Side-chain substitutions in a minibinder against a YqcC-like protein

The surface covered by the binder on its target, a YqcC-like domain-containing protein from Armatimonadota, comprised a largely nonpolar helical face and the loops beside it, one rich in proline, with several charged residues nearby. The 92-residue minibinder met it mainly through its first and fourth helices. All structures and changes in binding were computed, not measured.

Target sequence: MNKSEQLRQAFENIVNEMKTCGAWDAPAPAPEAYENMGAFGMKTMALEQWLKYVFVPAVQECVDGKRPWPPTSSVGAHAIREFDGANDRAELVSRLCEFDHLFRG

Starting binder: DEILELFEWLAEFLKDLLEEIEDEEVREKVKEIIEEFIKEFKKVLKKGKKKAAIKLFKKTRRSIKKIVGKDNKKILIDLNFLGMFVMGEEAQ

Here is the predicted structure of the unmutated complex.
């Protein structure tokens, strides 16, 4: 499987796990939450909200060929820290780390 | 060259972002900011000054936000996404 297919599959696995574990039920952030999001949205929203309403739409554009893939990714590393102790998020963290590993370190 | 690949990606991403701006006067102002940023960002990264590069990106992002306004959600999302994948947690 080539890198592009691996990236697409890893992204789909993230979305599927978000639906399975309940993170996909995250409500849309208020409009003002987007004004000063901070890293991974941590200043103004839950990580689940940032994943669904910022990360997923942005990565979807890369998957669709509308934008080039970024050279690195650290969303999995952040998720390890943010979801520490959240057992219902463990598989989501794994999928995010698998996504990160497809990028240059 | 990894640094050159990063700049090529960054320049393309930011030019795509300009196309999201419908107001021609606003677009030209943002274009000037982006062109200066790319030039200075390249210099700073070639010198290995990662923290300075992060500060430059944050300053540029604030400048663009002031010009395009808070209601351009797509731009705010794109700038946040760019920061996460290029600069990591240290950029925020």
């Amino acid at each position: 499987m080539n890198k592009s297919e691996q990236l697409r599959q890893a992204f789909e696995n993230i979305v599927n796990e978000m639906k399975t574990c309940g993170a996909w039920d995250a409500p849309a952030p208020a409009p003002e939450a987007y004004e000063n999001m901070g890293a991974f949205g941590m200043k103004t929203m839950a990580l689940e909200q940032w994943l669904k309403y910022v990360f997923v739409p942005a990565v979807q554009e890369c998957v669709d060929g509308k934008r080039p893939w970024p050279p690195t990714s650290s969303v999995g590393a952040h998720a390890i820290r943010e979801f520490d102790g959240a057992n219902d998020r463990a598989e989501l963290v794994s999928r995010l780390c698998e996504f990160d590993h497809l990028f240059r370190g | 060259d990894e640094i050159l690949e990063l700049f090529e990606w960054l320049a393309e991403f930011l030019k795509d972002l300009l196309e999201e701006i419908e107001d021609e006067e606003v677009r030209e102002k943002v274009k000037e900011i982006i062109e200066e940023f790319i030039k200075e960002f390249k210099k700073v990264l070639k010198k290995g000054k990662k923290k300075a590069a992060i500060k430059l990106f944050k300053k540029t992002r604030r400048s663009i936000k002031k010009i395009v306004g808070k209601d351009n959600k797509k731009i705010l999302i794109d700038l946040n996404f760019l920061g996460m994948f290029v600069m990591g947690e240290e950029a925020q």

Each trial made substitutions in the reference, meaning the best binder so far, and was compared with it. Substitutions were carried forward only when a variant became the new reference.

1. With N80K and E89P, the complex was predicted to form less readily. In helix 4, binder N80 had lain against target M37 and hydrogen-bonded to W50 and the G38 backbone, whereas binder loop residue E89 had no stable partner. Lysine may have been too long for the asparagine site, but the variant could not be placed reliably on the target.

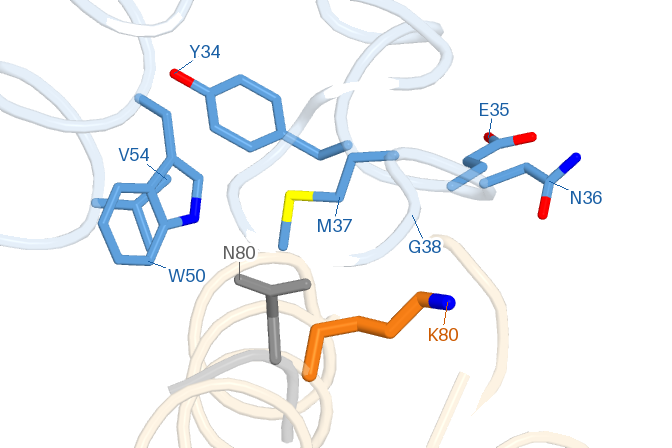
N80K near target M37, G38 and W50, with the old side chain gray, the new one orange and target residues blue. In every panel, a dashed line is a polar contact in that particular model; some don't hold up in repeat predictions, and the text doesn't count them.

2. The verdict on E20S, K73A and L76Y was a predicted loss. Binder E20 had formed a salt bridge with target R67, while binder K73 and L76 had both rested on target Y34. Shortening two of these side chains plausibly removed useful contacts, although the new binding geometry was uncertain.

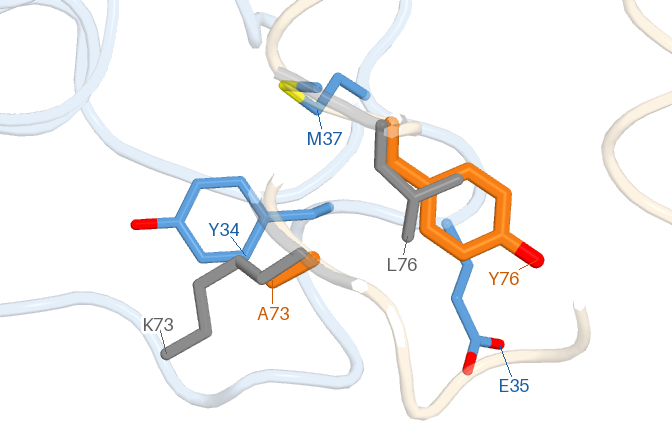
L76Y and K73A near target Y34, E35 and M37.

3. For the binder carrying E20R, K73R and E89P, modelled association was strongly favored, and it became the reference. In helix 1, R20 paired with target E61 instead of R67, despite lying close to the latter's positive charge. Binder K74 lost its own bridge to E61 but also its unfavorable proximity to R67. Binder R73 kept the contact with target Y34, and P89 added a nonpolar one with target F40. No single substitution could be credited.

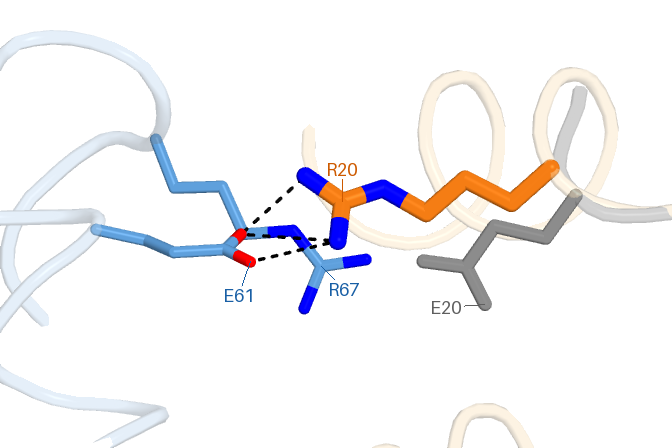
E20R with target E61 and R67.

4. Once I77L and F81W were made, the binder was expected to grip far more loosely. In helix 4, I77 had contacted target Y34 and V54, and binder F81 had sat against target A58, V59 and P70. Altered branching and a larger ring may have disturbed this nonpolar fit, but no dependable model of the complex emerged.

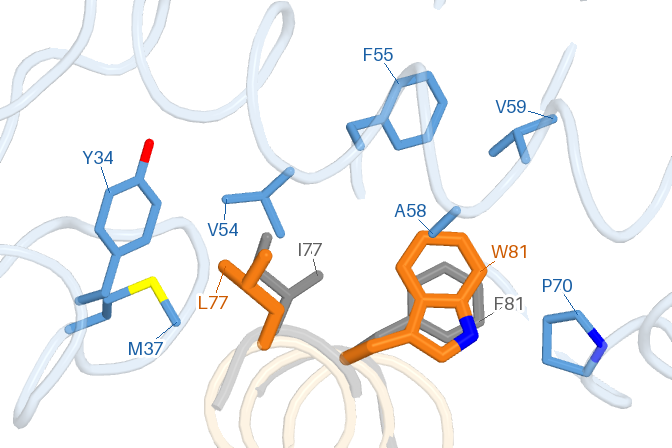
F81W and I77L near target Y34, V54, A58, V59 and P70.

5. Upon D16T and M87D, the modelled complex formed more readily, and both substitutions were retained. Position 16 in helix 1 exchanged a salt bridge with target R67 for a hydrogen bond, while position 87 had no persistent contact before or after. Binder F85 lost its backbone hydrogen bond to target T72. These changes did not readily explain the improvement.

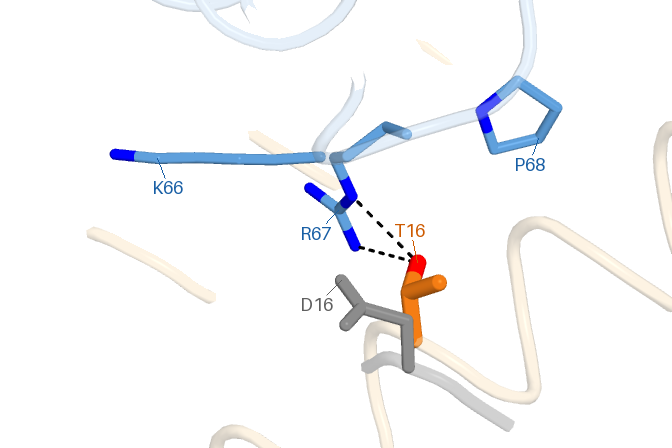
D16T beside target K66, R67 and P68.

6. F13E with I77V gave a large predicted loss. Binder E13 formed a salt bridge with target R67, but binder T16 lost its hydrogen bond to that arginine and binder R20 its bridge to target E61. The smaller V77 still reached target Y34 and V54. The new charge may have disrupted the polar contacts of helix 1, though a cost from valine could not be excluded.

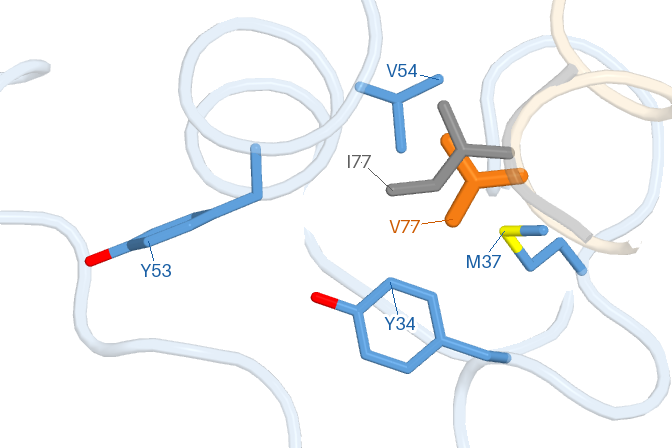
I77V among target Y34, M37, Y53 and V54.

7. With L6M and F85Y, computed association was disfavored relative to the reference. M6 in helix 1 made fuller contact with target P71, and Y85 in helix 4 remained against target P70 and T72. The tyrosine hydroxyl gained no hydrogen bond to the target, a possible cost, but the contacts offered no clear cause.

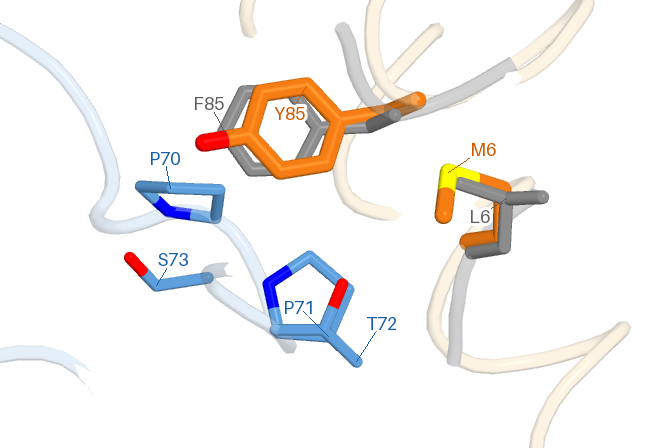
F85Y and L6M along target P70, P71, T72 and S73.

8. After R73G and N80W, the predicted grip was far looser, and no reliable bound arrangement was found. Glycine removed a side chain that had met target Y34 and may have destabilized helix 4. Tryptophan was probably too bulky where asparagine had hydrogen-bonded to target G38 and W50, echoing the lysine of trial 1.

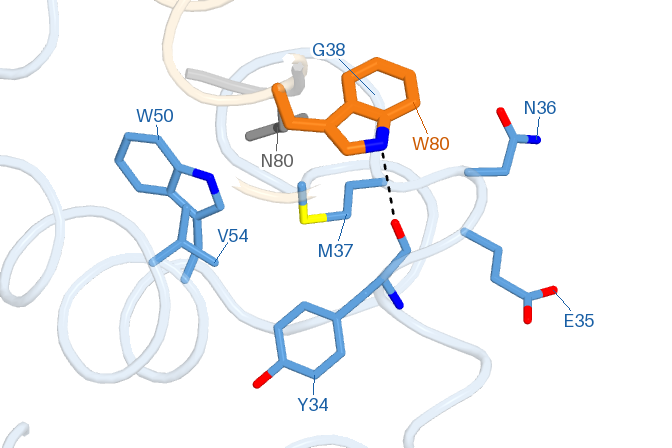
N80W near target M37, G38, W50 and V54.

9. With F13Y and F81L, the complex was predicted to form about as readily, and the reference stood. Binder Y13 preserved the contact with target R67, while binder L81 lay against target V54 and A58. A sizeable aliphatic side chain thus appeared able to replace the ring at position 81.

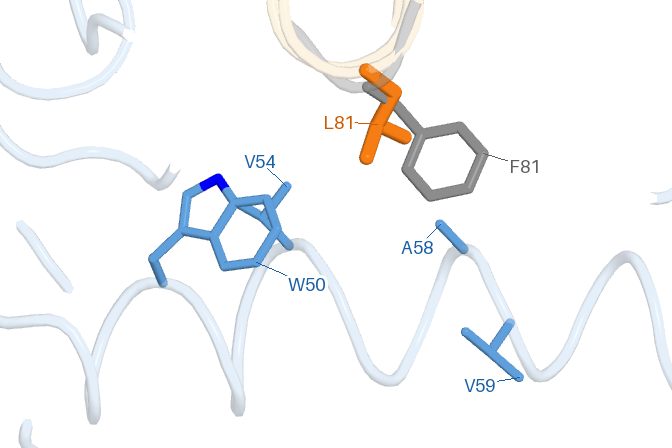
F81L facing target W50, V54, A58 and V59.

10. For F13V and F85M, the computed verdict was a large loss. Binder V13 touched target P68 instead of R67, and the hydrogen bond from binder T16 to R67 vanished, as in trial 6. Binder M85 kept target P70 but lost T72. Either missing ring could have mattered, and the one at position 13 may have helped to position the arginine.

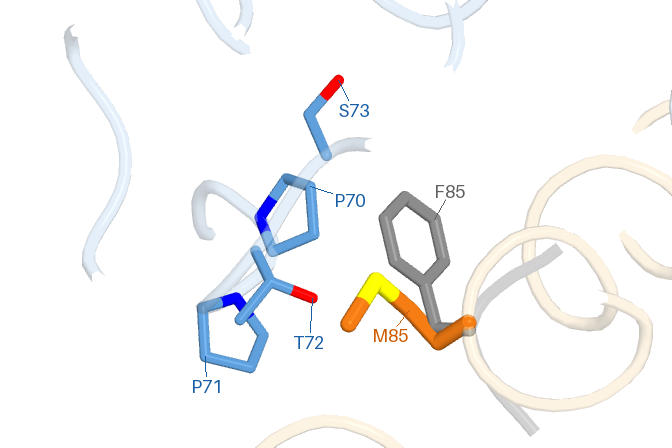
F85M beside target P70, P71, T72 and S73.

11. For the binder carrying I77A and N80S, predicted association was favored, making it the reference. Binder A77 only grazed the target, while S80 kept the hydrogen bond to target W50 and traded M37 and G38 for Y34 and V54. Binder F81 also gained target F55. Smaller side chains may have let helix 4 settle more comfortably, although their effects were not separated.

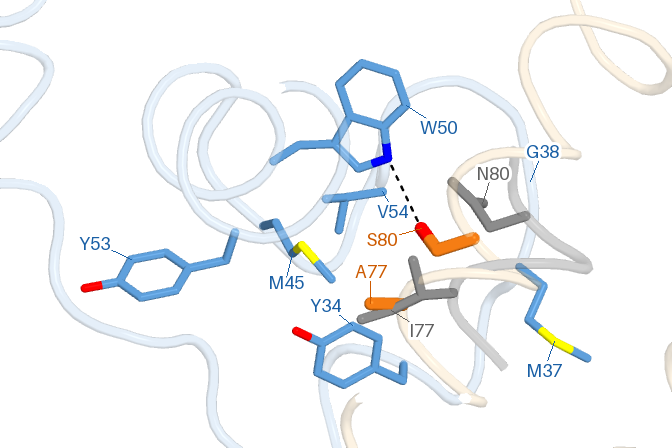
N80S and I77A near target Y34, M37, W50 and V54.

12. Once F81W and G83A were introduced, the binder was expected to hold more loosely. W81 added contacts with target V59 and P70, and binder A83 met target A39. In helix 1, however, E5 and L6 left target P71, and binder W9 lost its hydrogen bond to the target W69 backbone. Extra bulk on one helix may have compromised the other's fit.

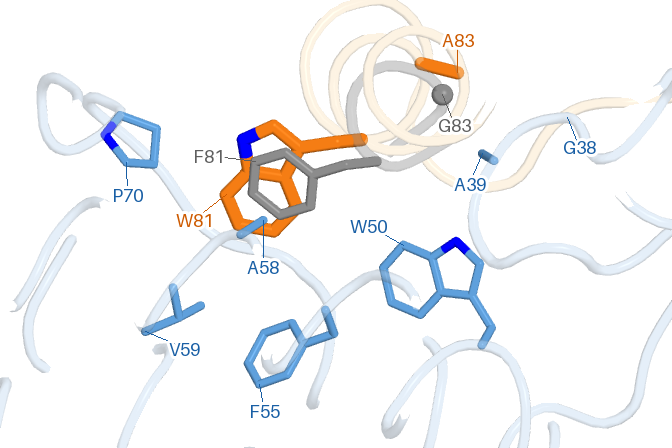
F81W and G83A with target A39, F55, A58, V59 and P70.

13. Upon K70L and M84F, the modelled complex formed more readily, and this variant became the reference. Binder loop residue L70 rested on target P31 and E35, where lysine had only brushed P31. F84 in helix 4 retained target F40, W50, S74 and V75 and added H78, suggesting that a ring suited these partly aromatic surroundings. Binder R61 and S80 also gained hydrogen bonds to the target backbone at A39 and F40, respectively. The gain belonged to the pair.

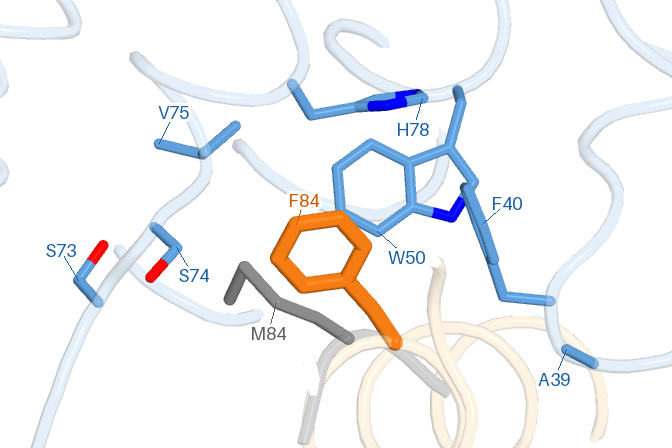
M84F among target F40, W50, S74, V75 and H78.

14. R20D with E36K was neutral in the prediction and was not kept. Binder D20 paired with target R67, and binder K74 took over the salt bridge to target E61, apparently compensating for the charge reversal. Position 36 in helix 2 made no lasting target contact in either form.

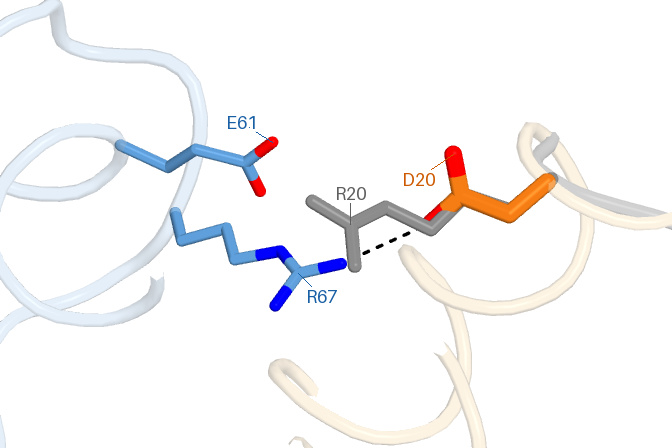
R20D with target E61 and R67.

15. With F13I, T16Q and F81T, computed association was strongly disfavored, and the binder shifted on the target. I13 still touched target R67, but binder Q16 lacked threonine's hydrogen bond to it. Binder T81 scarcely reached the surface where phenylalanine had covered target V54, F55, A58 and V59. Uncovering that nonpolar patch probably contributed.

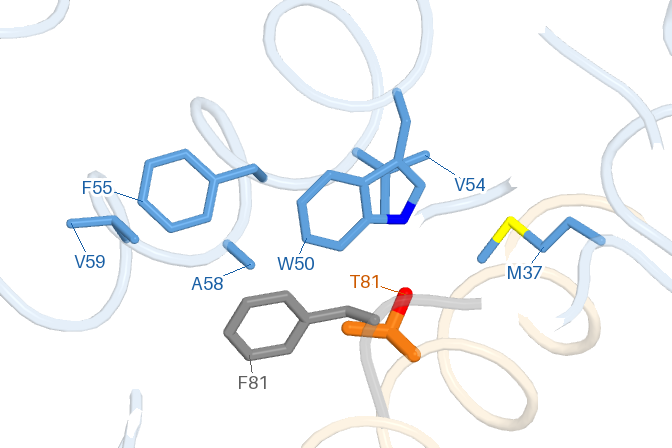
F81T opposite target V54, F55, A58 and V59.

16. After F81Y and F84D, the predicted grip was looser, and the binder again moved. Y81 kept only target A58 of its former partners. Binder D84 hydrogen-bonded to the target F40 backbone but gave up W50, S74, V75 and H78. Added polarity seemed poorly suited to these largely nonpolar sites.

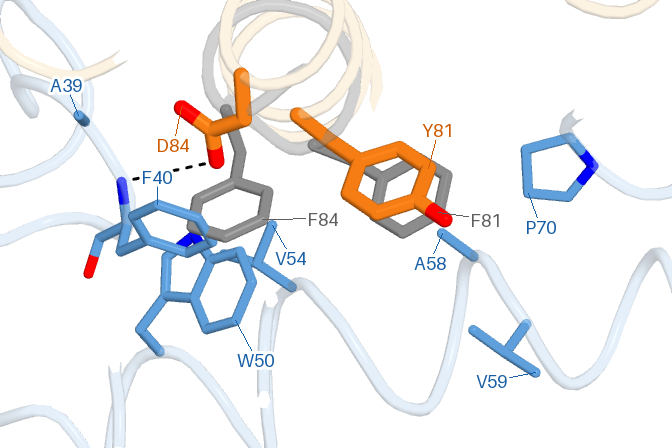
F84D and F81Y near target A39, F40, W50 and A58.

17. With S80T and G88E, the complex was predicted to form far less readily. T80 lost both of serine's hydrogen bonds, to target W50 and the F40 backbone, perhaps because its extra methyl group displaced the hydroxyl. In the binder's terminal loop, E88 met target F40, while neighboring P89 lost target F40 and H78. Either disturbance could have been responsible.

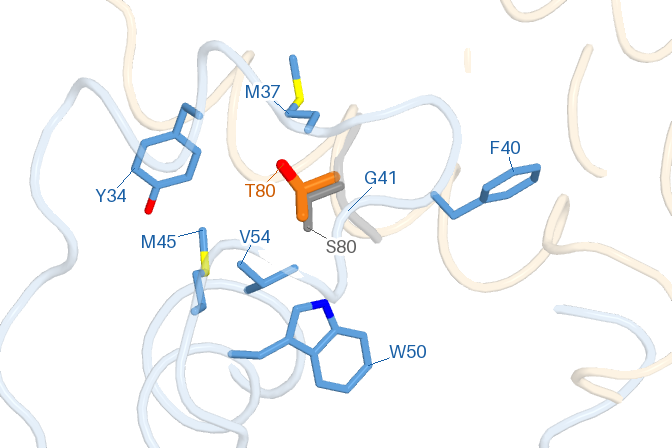
S80T among target M37, F40, G41, W50 and V54.

18. The computed verdict on R20D and G88A was neutral, leaving the reference unchanged. As in trial 14, binder D20 and K74 paired with target R67 and E61, respectively. Binder A88 merely skimmed target S74. The hydrogen bonds to the target backbone at A39 and F40 disappeared without evident penalty, suggesting that they were dispensable.

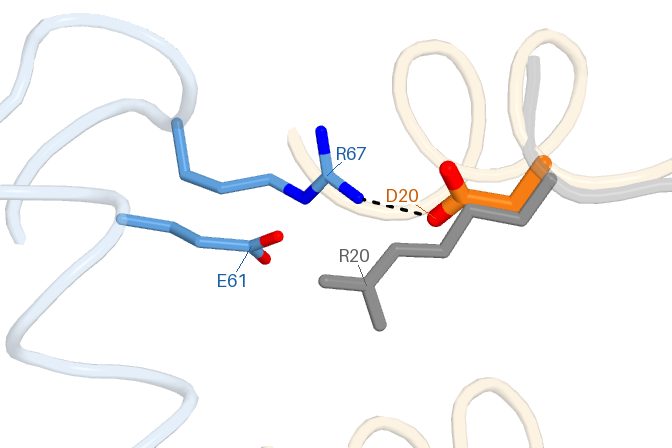
R20D beside target E61 and R67.

19. For the binder carrying K15L and K65I, predicted association was on par with the reference, which was kept. Position 15 had no consistent target partner. In helix 3, I65 lost lysine's hydrogen bond to the target E35 backbone and most of its contact with M37, so these interactions seemed to contribute little.

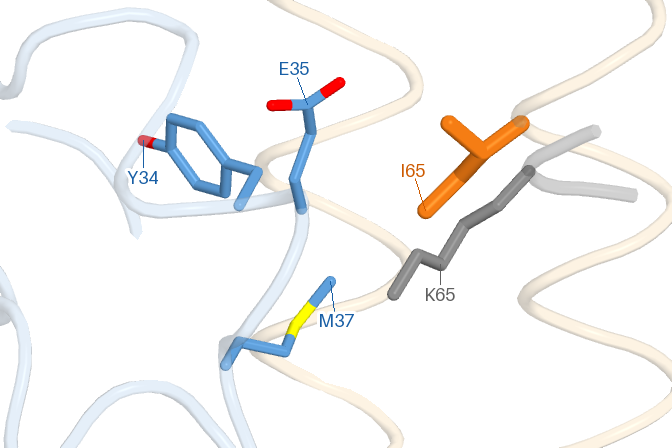
K65I near target Y34, E35 and M37.

The best design overall came from trial 13 and was predicted to bind far better than the starting binder. It carried D16T, E20R, K70L, K73R, I77A, N80S, M84F, M87D and E89P.

Final binder: DEILELFEWLAEFLKTLLERIEDEEVREKVKEIIEEFIKEFKKVLKKGKKKAAIKLFKKTRRSIKKIVGLDNRKILADLSFLGFFVDGPEAQ

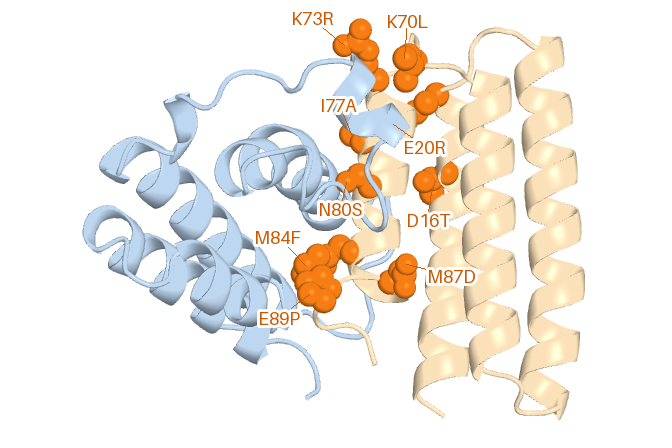
The final complex, with the target pale blue, the binder pale orange and side chains that differ from the start as orange spheres.

The predictions favored a closely fitted helix 4 at the center of the interface. Alanine at binder position 77 worked together with serine at 80, which hydrogen-bonded to target W50. Position 81 suited phenylalanine, or apparently leucine, against the patch around target V54 and A58. Phenylalanines at 84 and 85 covered the target F40 and W50 region and P70, respectively, flanked by nonpolar contacts from binder L70 and P89.

On helix 1, the favored designs kept an aromatic residue at 13 and a hydrogen-bonding threonine at 16 against target R67, while position 20 tolerated either charge. Binder W9 engaged target P68 to P71 but was never varied. The choices to avoid, each seen only alongside other substitutions, were bulky or beta-branched residues at 80, tryptophan or polar residues at 81, aspartate at 84, and replacement of F85 or of the aromatic ring at 13.